Mutating a minibinder against a ChsH2 OB-fold protein

The target was a ChsH2 C-terminal OB-fold domain-containing protein from Actinomycetota.

Target sequence: MPDPRPQVDTSEGPLVVGVKCRSCRHPMATPRPVCAACGGQVEEAGFGPTGTVYASTVVRIAVGDRTPPYALAYVDLDDGPRILAHVAGAEVSAPAVESRVRLLAPRDGDVVVEVVA

Starting binder: DIFINDPNGDYIEFIAKGEDGSIQKFRAKIPPSKVKESLEKLKAKFSNSPFAKAFREFADMLILYFQ

Folding the sequences together gives this model.
């Protein structure tokens, strides 16, 4: 798969489009042919739009073509899975752990969330 | 502030919850040319702390993100 990032479909609201195991219900943020946890059959699933920050960071170093500073969050979507997202409007401070967030439209192929008040 | 004292320097901040329930902010000075190696060292450094799981999981994702 050429792009390893989760894909976000905005046609009926922002949802991460991946798969979920039919047997063990393991959620997967990207399409896979079989379940990564148990090897069972998978079915298409949309995840989100809301979730909770598991961990967060502010990146102040210039790596590749990305311009610092920017905030990232590792987000537990309510029905899973855990995904990495850019945090809109929080480029100089990371959102607190356990903050509630929601998906926005992707930016340049990156998953984007914002903090929900 | 465990790793760096330069708030305007080249660093990455982490906010994570430890298995003891505490929440801490960490700063790590990370040279842009050695991001993967630096994150691997951070995981090893904190392998015996209450933050080991959070560092491992988040650092692994950042390593993939920065590829």
């Amino acid at each position: 798969m050429p792009d390893p990032r989760p894909q976000v479909d905005t046609s009926e609201g922002p949802l991460v489009v991946g798969v979920k195991c039919r047997s063990c219900r393991h959620p997967m943020a990207t399409p896979r042919p079989v379940c990564a946890a148990c090897g069972g059959q998978v079915e298409e699933a949309g995840f989100g739009p809301t979730g909770t920050v598991y961990a967060s960071t502010v990146v102040r170093i210039a790596v590749g073509d990305r311009t610092p500073p920017y905030a990232l969050a590792y987000v537990d979507l309510d029905d899973g899975p855990r995904i990495l997202a850019h945090v809109a409007g929080a480029e100089v401070s990371a959102p607190a752990v356990e903050s509630r967030v929601r998906l926005l439209a992707p930016r340049d192929g990156d998953v984007v969330v914002e903090v929900v008040a | 502030d465990i790793f760096i004292n330069d708030p305007n320097g080249d660093y990455i901040e982490f906010i994570a919850k430890g298995e003891d329930g505490s929440i801490q902010k960490f700063r790590a000075k990370i040279p842009p040319s050695k991001v993967k190696e630096s994150l691997e060292k951070l995981k090893a450094k904190f392998s015996n702390s209450p933050f080991a799981k959070a560092f491992r999981e988040f650092a692994d994702m950042l390593i993939l993100y920065f590829q």

Nothing here was measured: every structure and every effect on binding was a computational prediction.

The first variant put D10→L/F14→H/P32→Y into the starting binder and was predicted to bind more weakly. The binder's D10 had rested against target I61 from a loop, while its F14 and P32 only grazed the target. The variant could not be placed reliably, so its contacts offered no explanation. The starting design remained the template, the best design so far and the one that received new mutations.

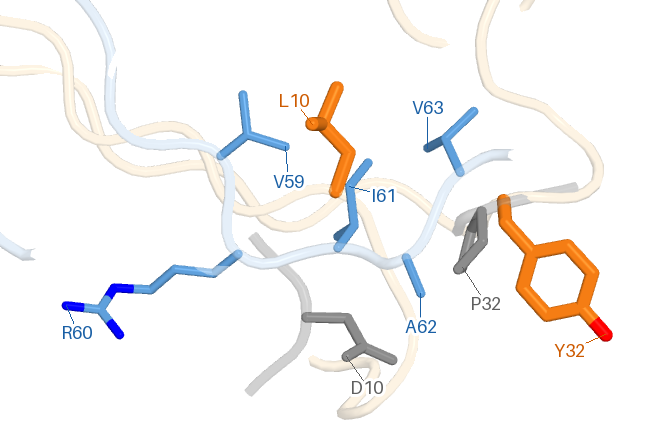
D10→L and P32→Y overlaid on the template's pose near target V59 to V63, with old side chains gray, new ones orange and target residues blue. Dashes in these pictures mark polar contacts in a single prediction; the text goes by what most predictions agree on, which may be fewer bonds.

With D10→E/F58→N, predicted binding was essentially unchanged, and neither mutation was kept. F58, on the binder's second helix, had lain against target A55, S56, T57, Y74 and L84. Asparagine only brushed that patch, E10 hardly met the target, and binder E13 lost a backbone hydrogen bond to target T57. That these losses cost so little suggested that the large ring was dispensable.

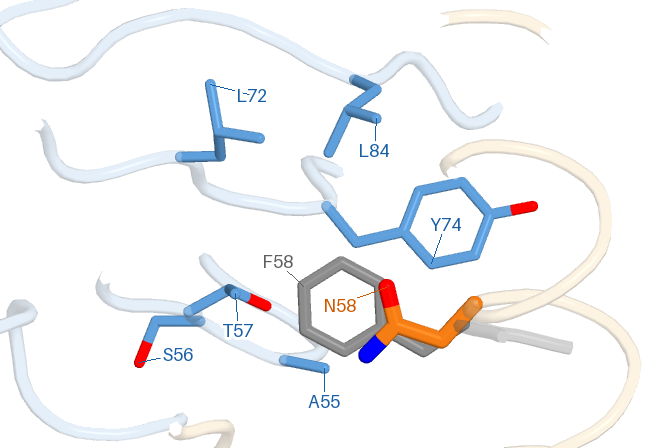
F58→N beside target A55, S56, T57, Y74 and L84.

P32→V/F58→H/Y65→V gave a poorer predicted binder. Also on the second helix, Y65 had hydrogen-bonded to target R66 and H86 and nestled among them and Y70, L72 and L84. No dependable binding geometry emerged. Altering both aromatic residues may have removed too much nonpolar surface, although the loop mutation could also have contributed.

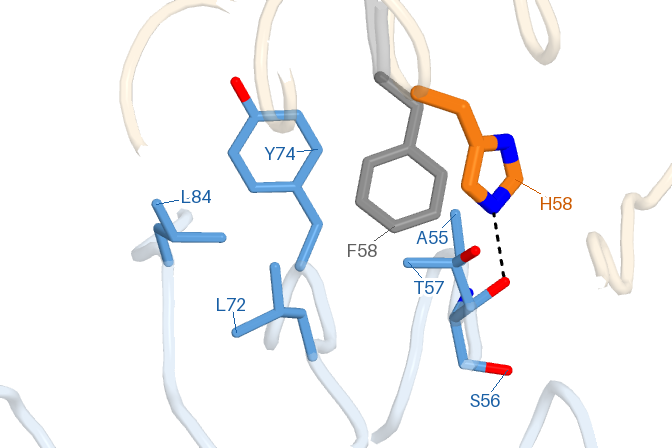
F58→H with target A55, S56, T57, Y74 and L84.

F14→S/F58→L/Y65→I scored below the template. It exchanged three aromatic rings for smaller side chains, and two of those rings, at binder positions 58 and 65, had made broad contact with the target. The variant's placement was uncertain, and the loss could not be assigned to one mutation.

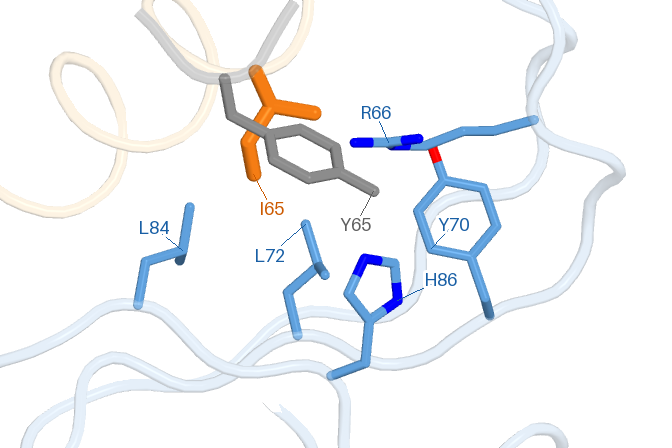
Y65→I among target R66, Y70, L72, L84 and H86.

D10→W/E57→W/F66→Y reduced predicted binding. In the template, binder E57 formed a salt bridge with target R82 and a hydrogen bond with target Y54, while binder F66 lay against target V59 and V63. Tryptophan cannot supply that charge, and a hydroxyl may sit poorly beside two valines, but there was no trustworthy pose in which to check either idea.

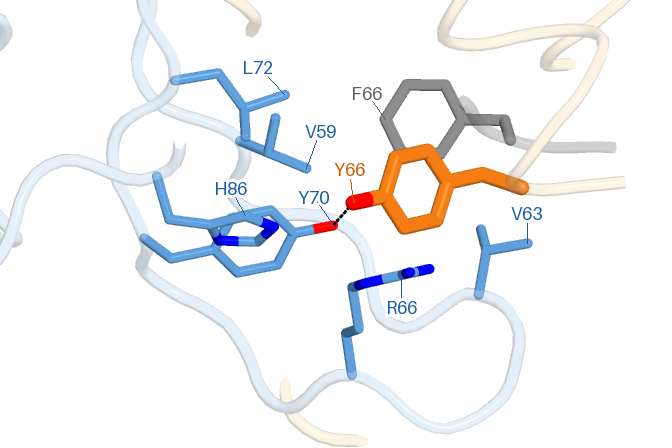
F66→Y near target V59, V63, R66 and L72.

M61→R/Y65→A scored about level with the template and was not carried forward. Arginine, whose long stem is nonpolar, retained methionine's contacts with target Y74 and L84. Alanine gave up nearly everything the tyrosine had touched, but binder A54 now met target Y54, and binder L62 met target L84. These gains along the helix may have offset the missing ring.

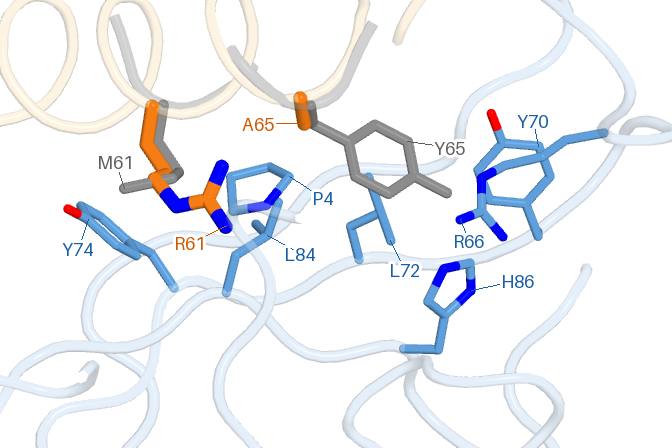
Y65→A and M61→R with target R66, Y70, L72, Y74, L84 and H86.

Y11→S/E13→D/V35→E left predicted binding much the same, so the template stood. Serine preserved the backbone hydrogen bond with target R60 but lost tyrosine's other contacts with it. Binder D13 gained a salt bridge to that arginine, and binder E35 still touched target V63. The binder's R27, however, now lay near target R60, and repulsion between them may have helped cancel any benefit.

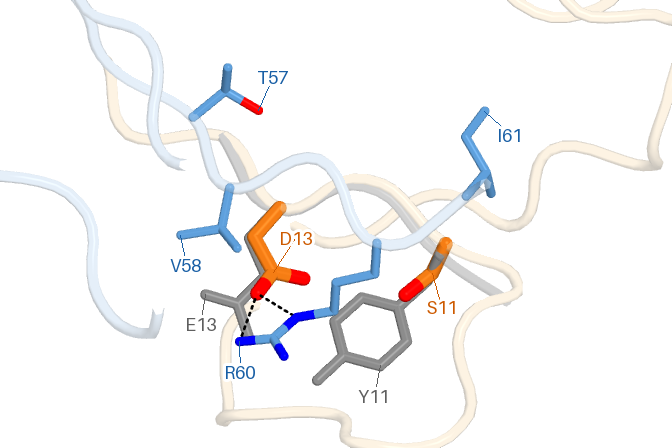
E13→D and Y11→S beside target T57, V58, R60 and I61.

The variant A16→V/M61→Q was predicted to bind far more tightly and became the template. Valine, on the binder's first strand, only skimmed target A55 and V97, and glutamine stayed against target Y74 while losing L84. Elsewhere, binder K17 and I23 gained contact with target V97, and binder A54 with target Y54. Valine favors strands and may have helped its neighbors settle, but these modest changes did not fully explain so large a gain, and neither mutation was tested alone.

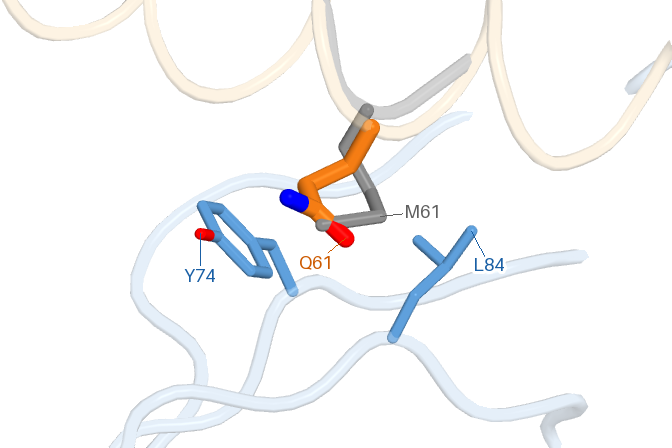
M61→Q beside target Y74 and L84.

Predicted binding fell with I12→V/F66→D. The shorter valine still reached target I61 but no longer V59. Aspartate gave up phenylalanine's packing against target V59 and V63, and binder Y65 lost touch with target Y70. A likely reading was that this hydrophobic stretch of the target had lost cover and acquired a charged neighbor.

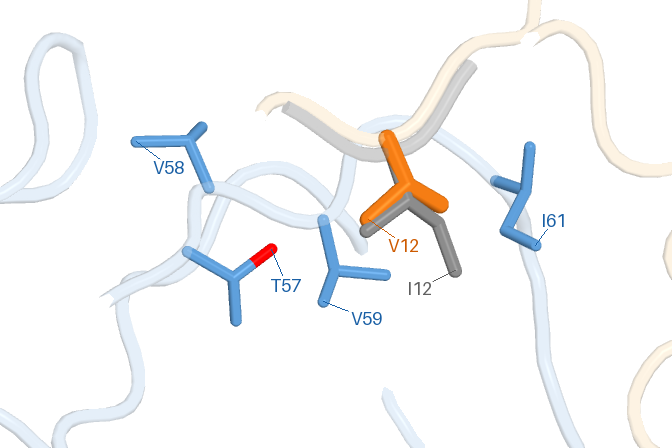
I12→V with target T57, V58, V59 and I61.

F58→Q/L62→P/Y65→F made a far poorer predicted binder, with no reliable placement on the target. All three positions lay on the binder's second helix and had touched target L84. Proline lacks the backbone hydrogen that a helix needs for its internal bonds, which made L62→P a plausible cause, though not an isolated one.

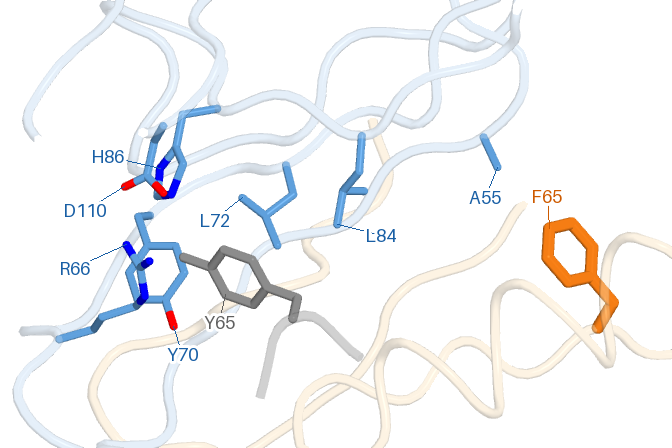
Y65→F superimposed on the template's pose, with target R66, Y70, L72, L84 and H86.

Y11→G/I12→M/Y65→F improved predicted binding, and all three mutations entered the template. Glycine kept the backbone hydrogen bond with target R60, and binder E13 now lay against that arginine and formed a salt bridge, perhaps using room left by the tyrosine. Methionine contacted target T57 and V59 instead of V59 and I61, and binder F14 also reached T57. Binder F65 retained the ring's packing and bonded to target R66 through the backbone. The hydrogen bond to target H86 disappeared, so the hydroxyl seemed unnecessary.

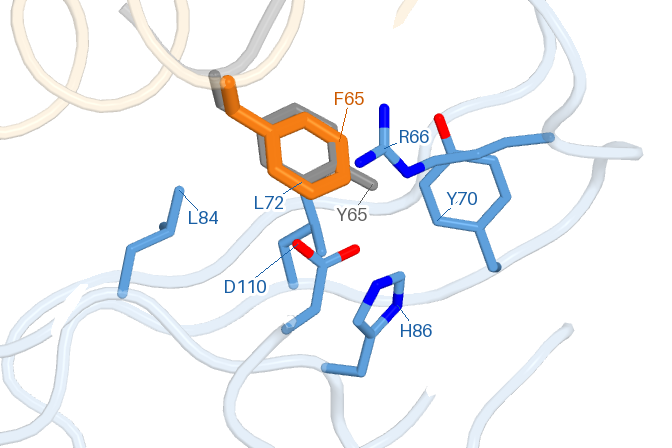
Y65→F among target R66, Y70, L72, L84, H86 and D110.

G11→E/M12→I scored far below the new template. The backbone bond to target R60 survived, but isoleucine touched target I61 in place of T57 and V59. Binder E13, F14 and P32 lost their packing against target R60, T57 and I61 respectively, although binder V35 picked up target V63. Glycine's flexibility, methionine's unbranched reach, or both may have been needed to seat this strand closely.

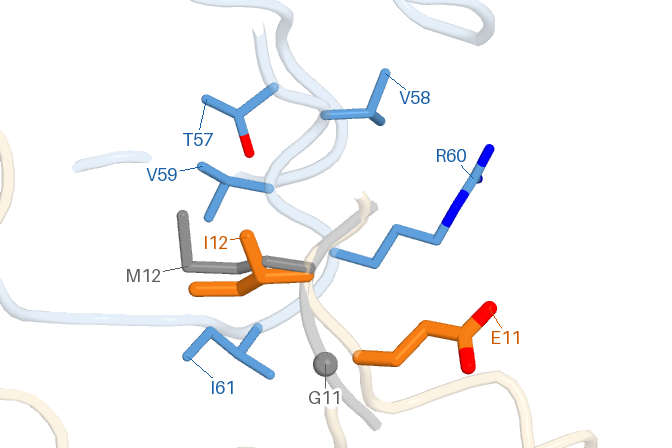
M12→I and G11→E along target T57 to I61.

The variant carrying E13→I/F58→Y was predicted to bind more weakly. Isoleucine lost the salt bridge with target R60 and the backbone hydrogen bond to target T57. Tyrosine kept phenylalanine's contacts and added hydrogen bonds to T57, while binder F65 lost contact with target H86. New hydrogen bonds need not be a net gain, because polar groups must give up water to form them.

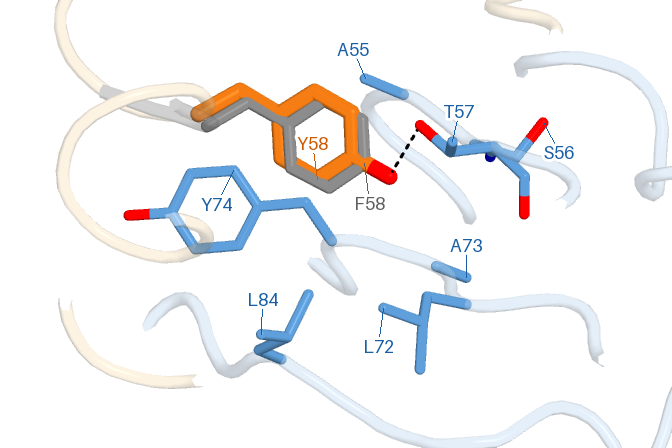
F58→Y beside target A55, S56, T57, Y74 and L84.

E57→Y/F58→H/F65→D sharply reduced predicted binding. The mutations removed the acid that paired with target R82, made binder position 58 more polar, and put a charge where a ring had lain against target Y70, L72 and L84. Any of these could have hurt, and the modelled complex was too uncertain to distinguish them.

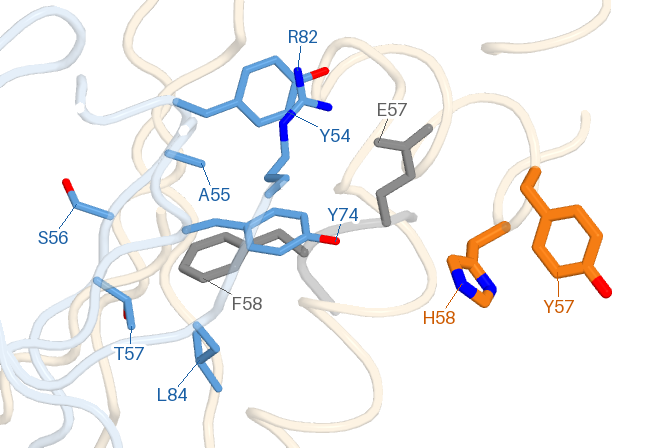
F58→H and E57→Y overlaid on the template's pose, with target Y54, T57, Y74, R82 and L84.

E13→L/I15→G was a poorer predicted binder than the template. Both positions kept their backbone hydrogen bonds to the target strand, which pointed to the side chains. Leucine touched target R60 but could not pair with its charge, and glycine had nothing to lay against target A94 and V97. Glycine may also have loosened the binder's strand.

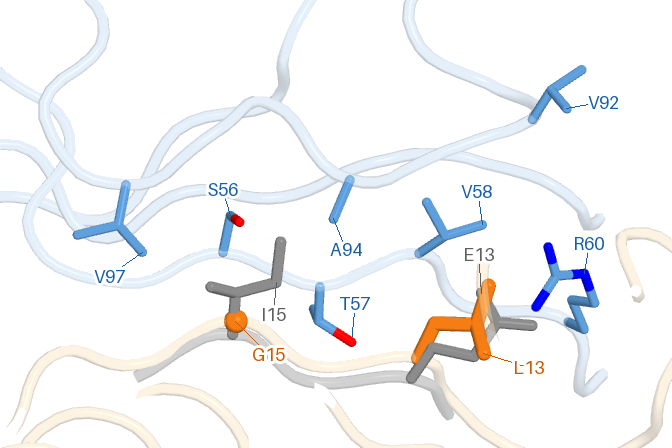
E13→L and I15→G with target S56, T57, V58, R60, A94 and V97.

With P32→D/F58→Y, predicted binding dropped. Proline had rested on target I61, whereas aspartate only grazed that nonpolar loop. Tyrosine again hydrogen-bonded to target T57, and binder E13 lost its backbone bond to the same residue. Binder F65 traded target H86 for D110. Both Y58 variants thus lost the same strand bond, hinting that the hydroxyl disturbed it, although each carried a second mutation.

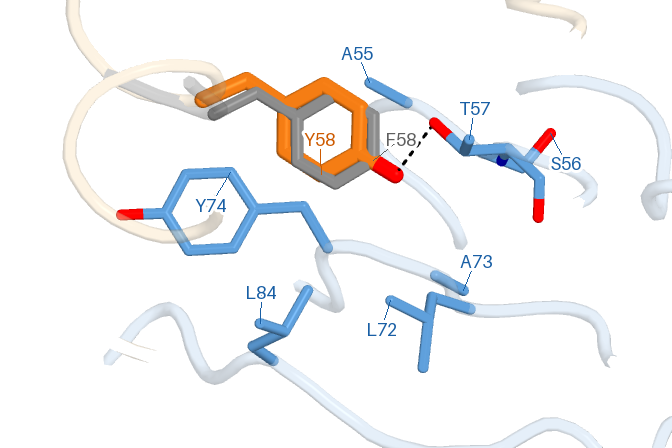
F58→Y with target A55, S56, T57, L72, Y74 and L84.

I2→Y/A54→M made no appreciable difference to predicted binding and was not retained. Binder position 2 had no persistent contact with the target in either form. Methionine reached target A55 as well as Y54, and binder E57 gained target Y74, while binder F65 lost target H86. There appeared to be room for a larger side chain at binder position 54, but no clear reward.

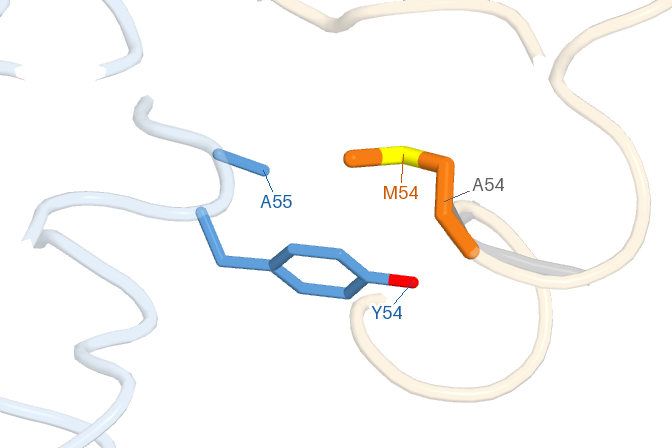
A54→M beside target Y54 and A55.

I15→V/F58→L produced a better predicted binder, which became the template. Both side chains shrank but stayed hydrophobic. Valine kept the backbone bond with target S56 and the contact with A94, losing V97, and leucine packed only against target A55 and S56. Binder E57 gained target Y54 and Y74, and binder V35 gained target V63, while binder E13 and F65 lost packing against target R60 and H86 respectively. The smaller residues may have let the helices settle differently. F58→L had also appeared in a losing combination, so one mixed variant was weak evidence against a mutation.

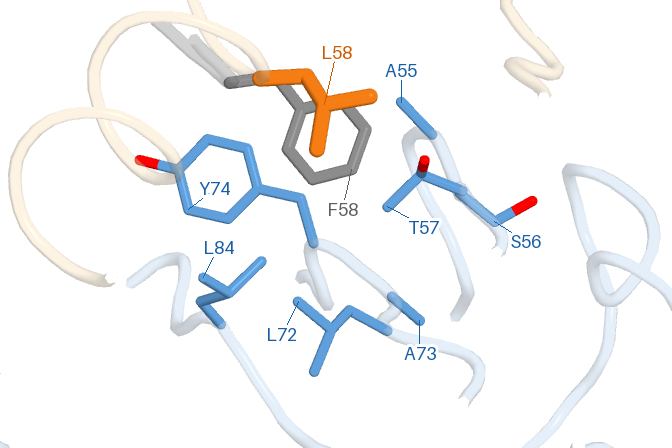
F58→L near target A55, S56, T57, Y74 and L84.

After D1→G/K17→R, predicted binding was about the same, and the template was left as it stood. Binder position 1 made no consistent target contact before or after. Arginine preserved lysine's contact with target V97 and its salt bridge with target E98, adding some packing against the latter. Either positive side chain seemed to serve.

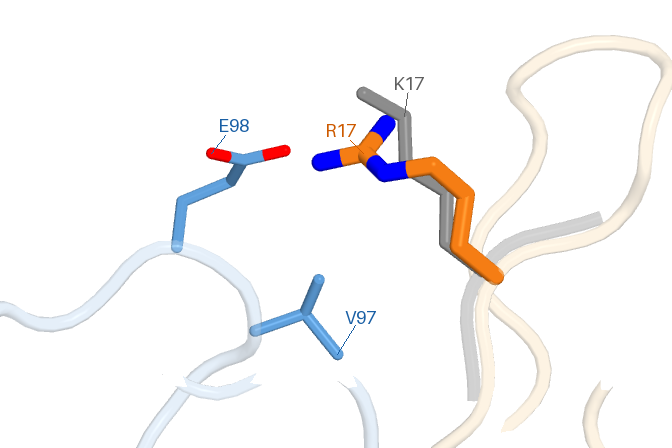
K17→R beside target V97 and E98.

The best design overall was therefore the template that emerged from I15→V/F58→L. It carried Y11→G/I12→M/I15→V/A16→V/F58→L/M61→Q/Y65→F relative to the start, was a far better predicted binder, and had a confidently modelled interface.

Final binder: DIFINDPNGDGMEFVVKGEDGSIQKFRAKIPPSKVKESLEKLKAKFSNSPFAKAFRELADQLILFFQ

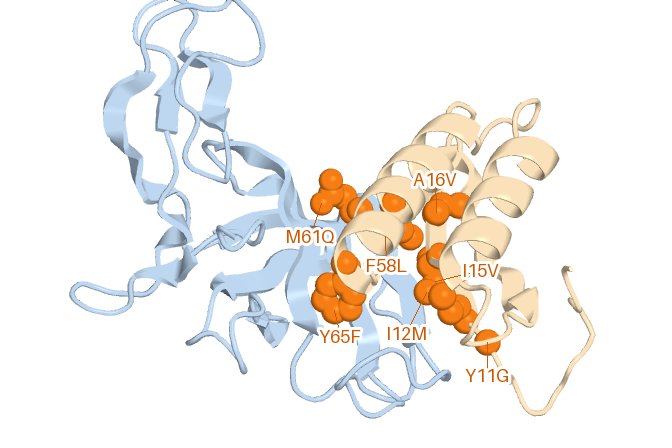
The whole final complex, with the target pale blue, the binder pale orange and side chains that differ from the start as orange spheres.

The predictions favored a binder whose positions 11, 13 and 15 paired backbone to backbone with target R60, V58 and S56. Along this stretch of the binder, they preferred glycine at 11 together with methionine at 12, an acid at 13 for target R60, a compact hydrophobic residue at 15 for target A94, and a positive charge at 17 for target E98. Valine at 16 and glutamine at 61 brought the largest gain as a pair.

On the binder's second helix, the favored arrangement had glutamate at 57 for target R82, leucine at 58 (alongside valine at 15) against target A55 and S56, and phenylalanine at 65 among target R66, Y70, L72 and L84. Nonpolar binder residues I30, P32, V35 and F66 covered the target's V59, I61 and V63.

The changes to avoid, all judged in combinations, were a hydrophobic replacement for the acid at binder position 13, glycine at 15, aromatic residues at 57, tyrosine or histidine at 58, proline within the second helix, and aspartate at 32, 65 or 66. Overall, the predictions favored intact strand pairing, matched charges and well-fitted nonpolar side chains over added bulk or extra hydrogen bonds.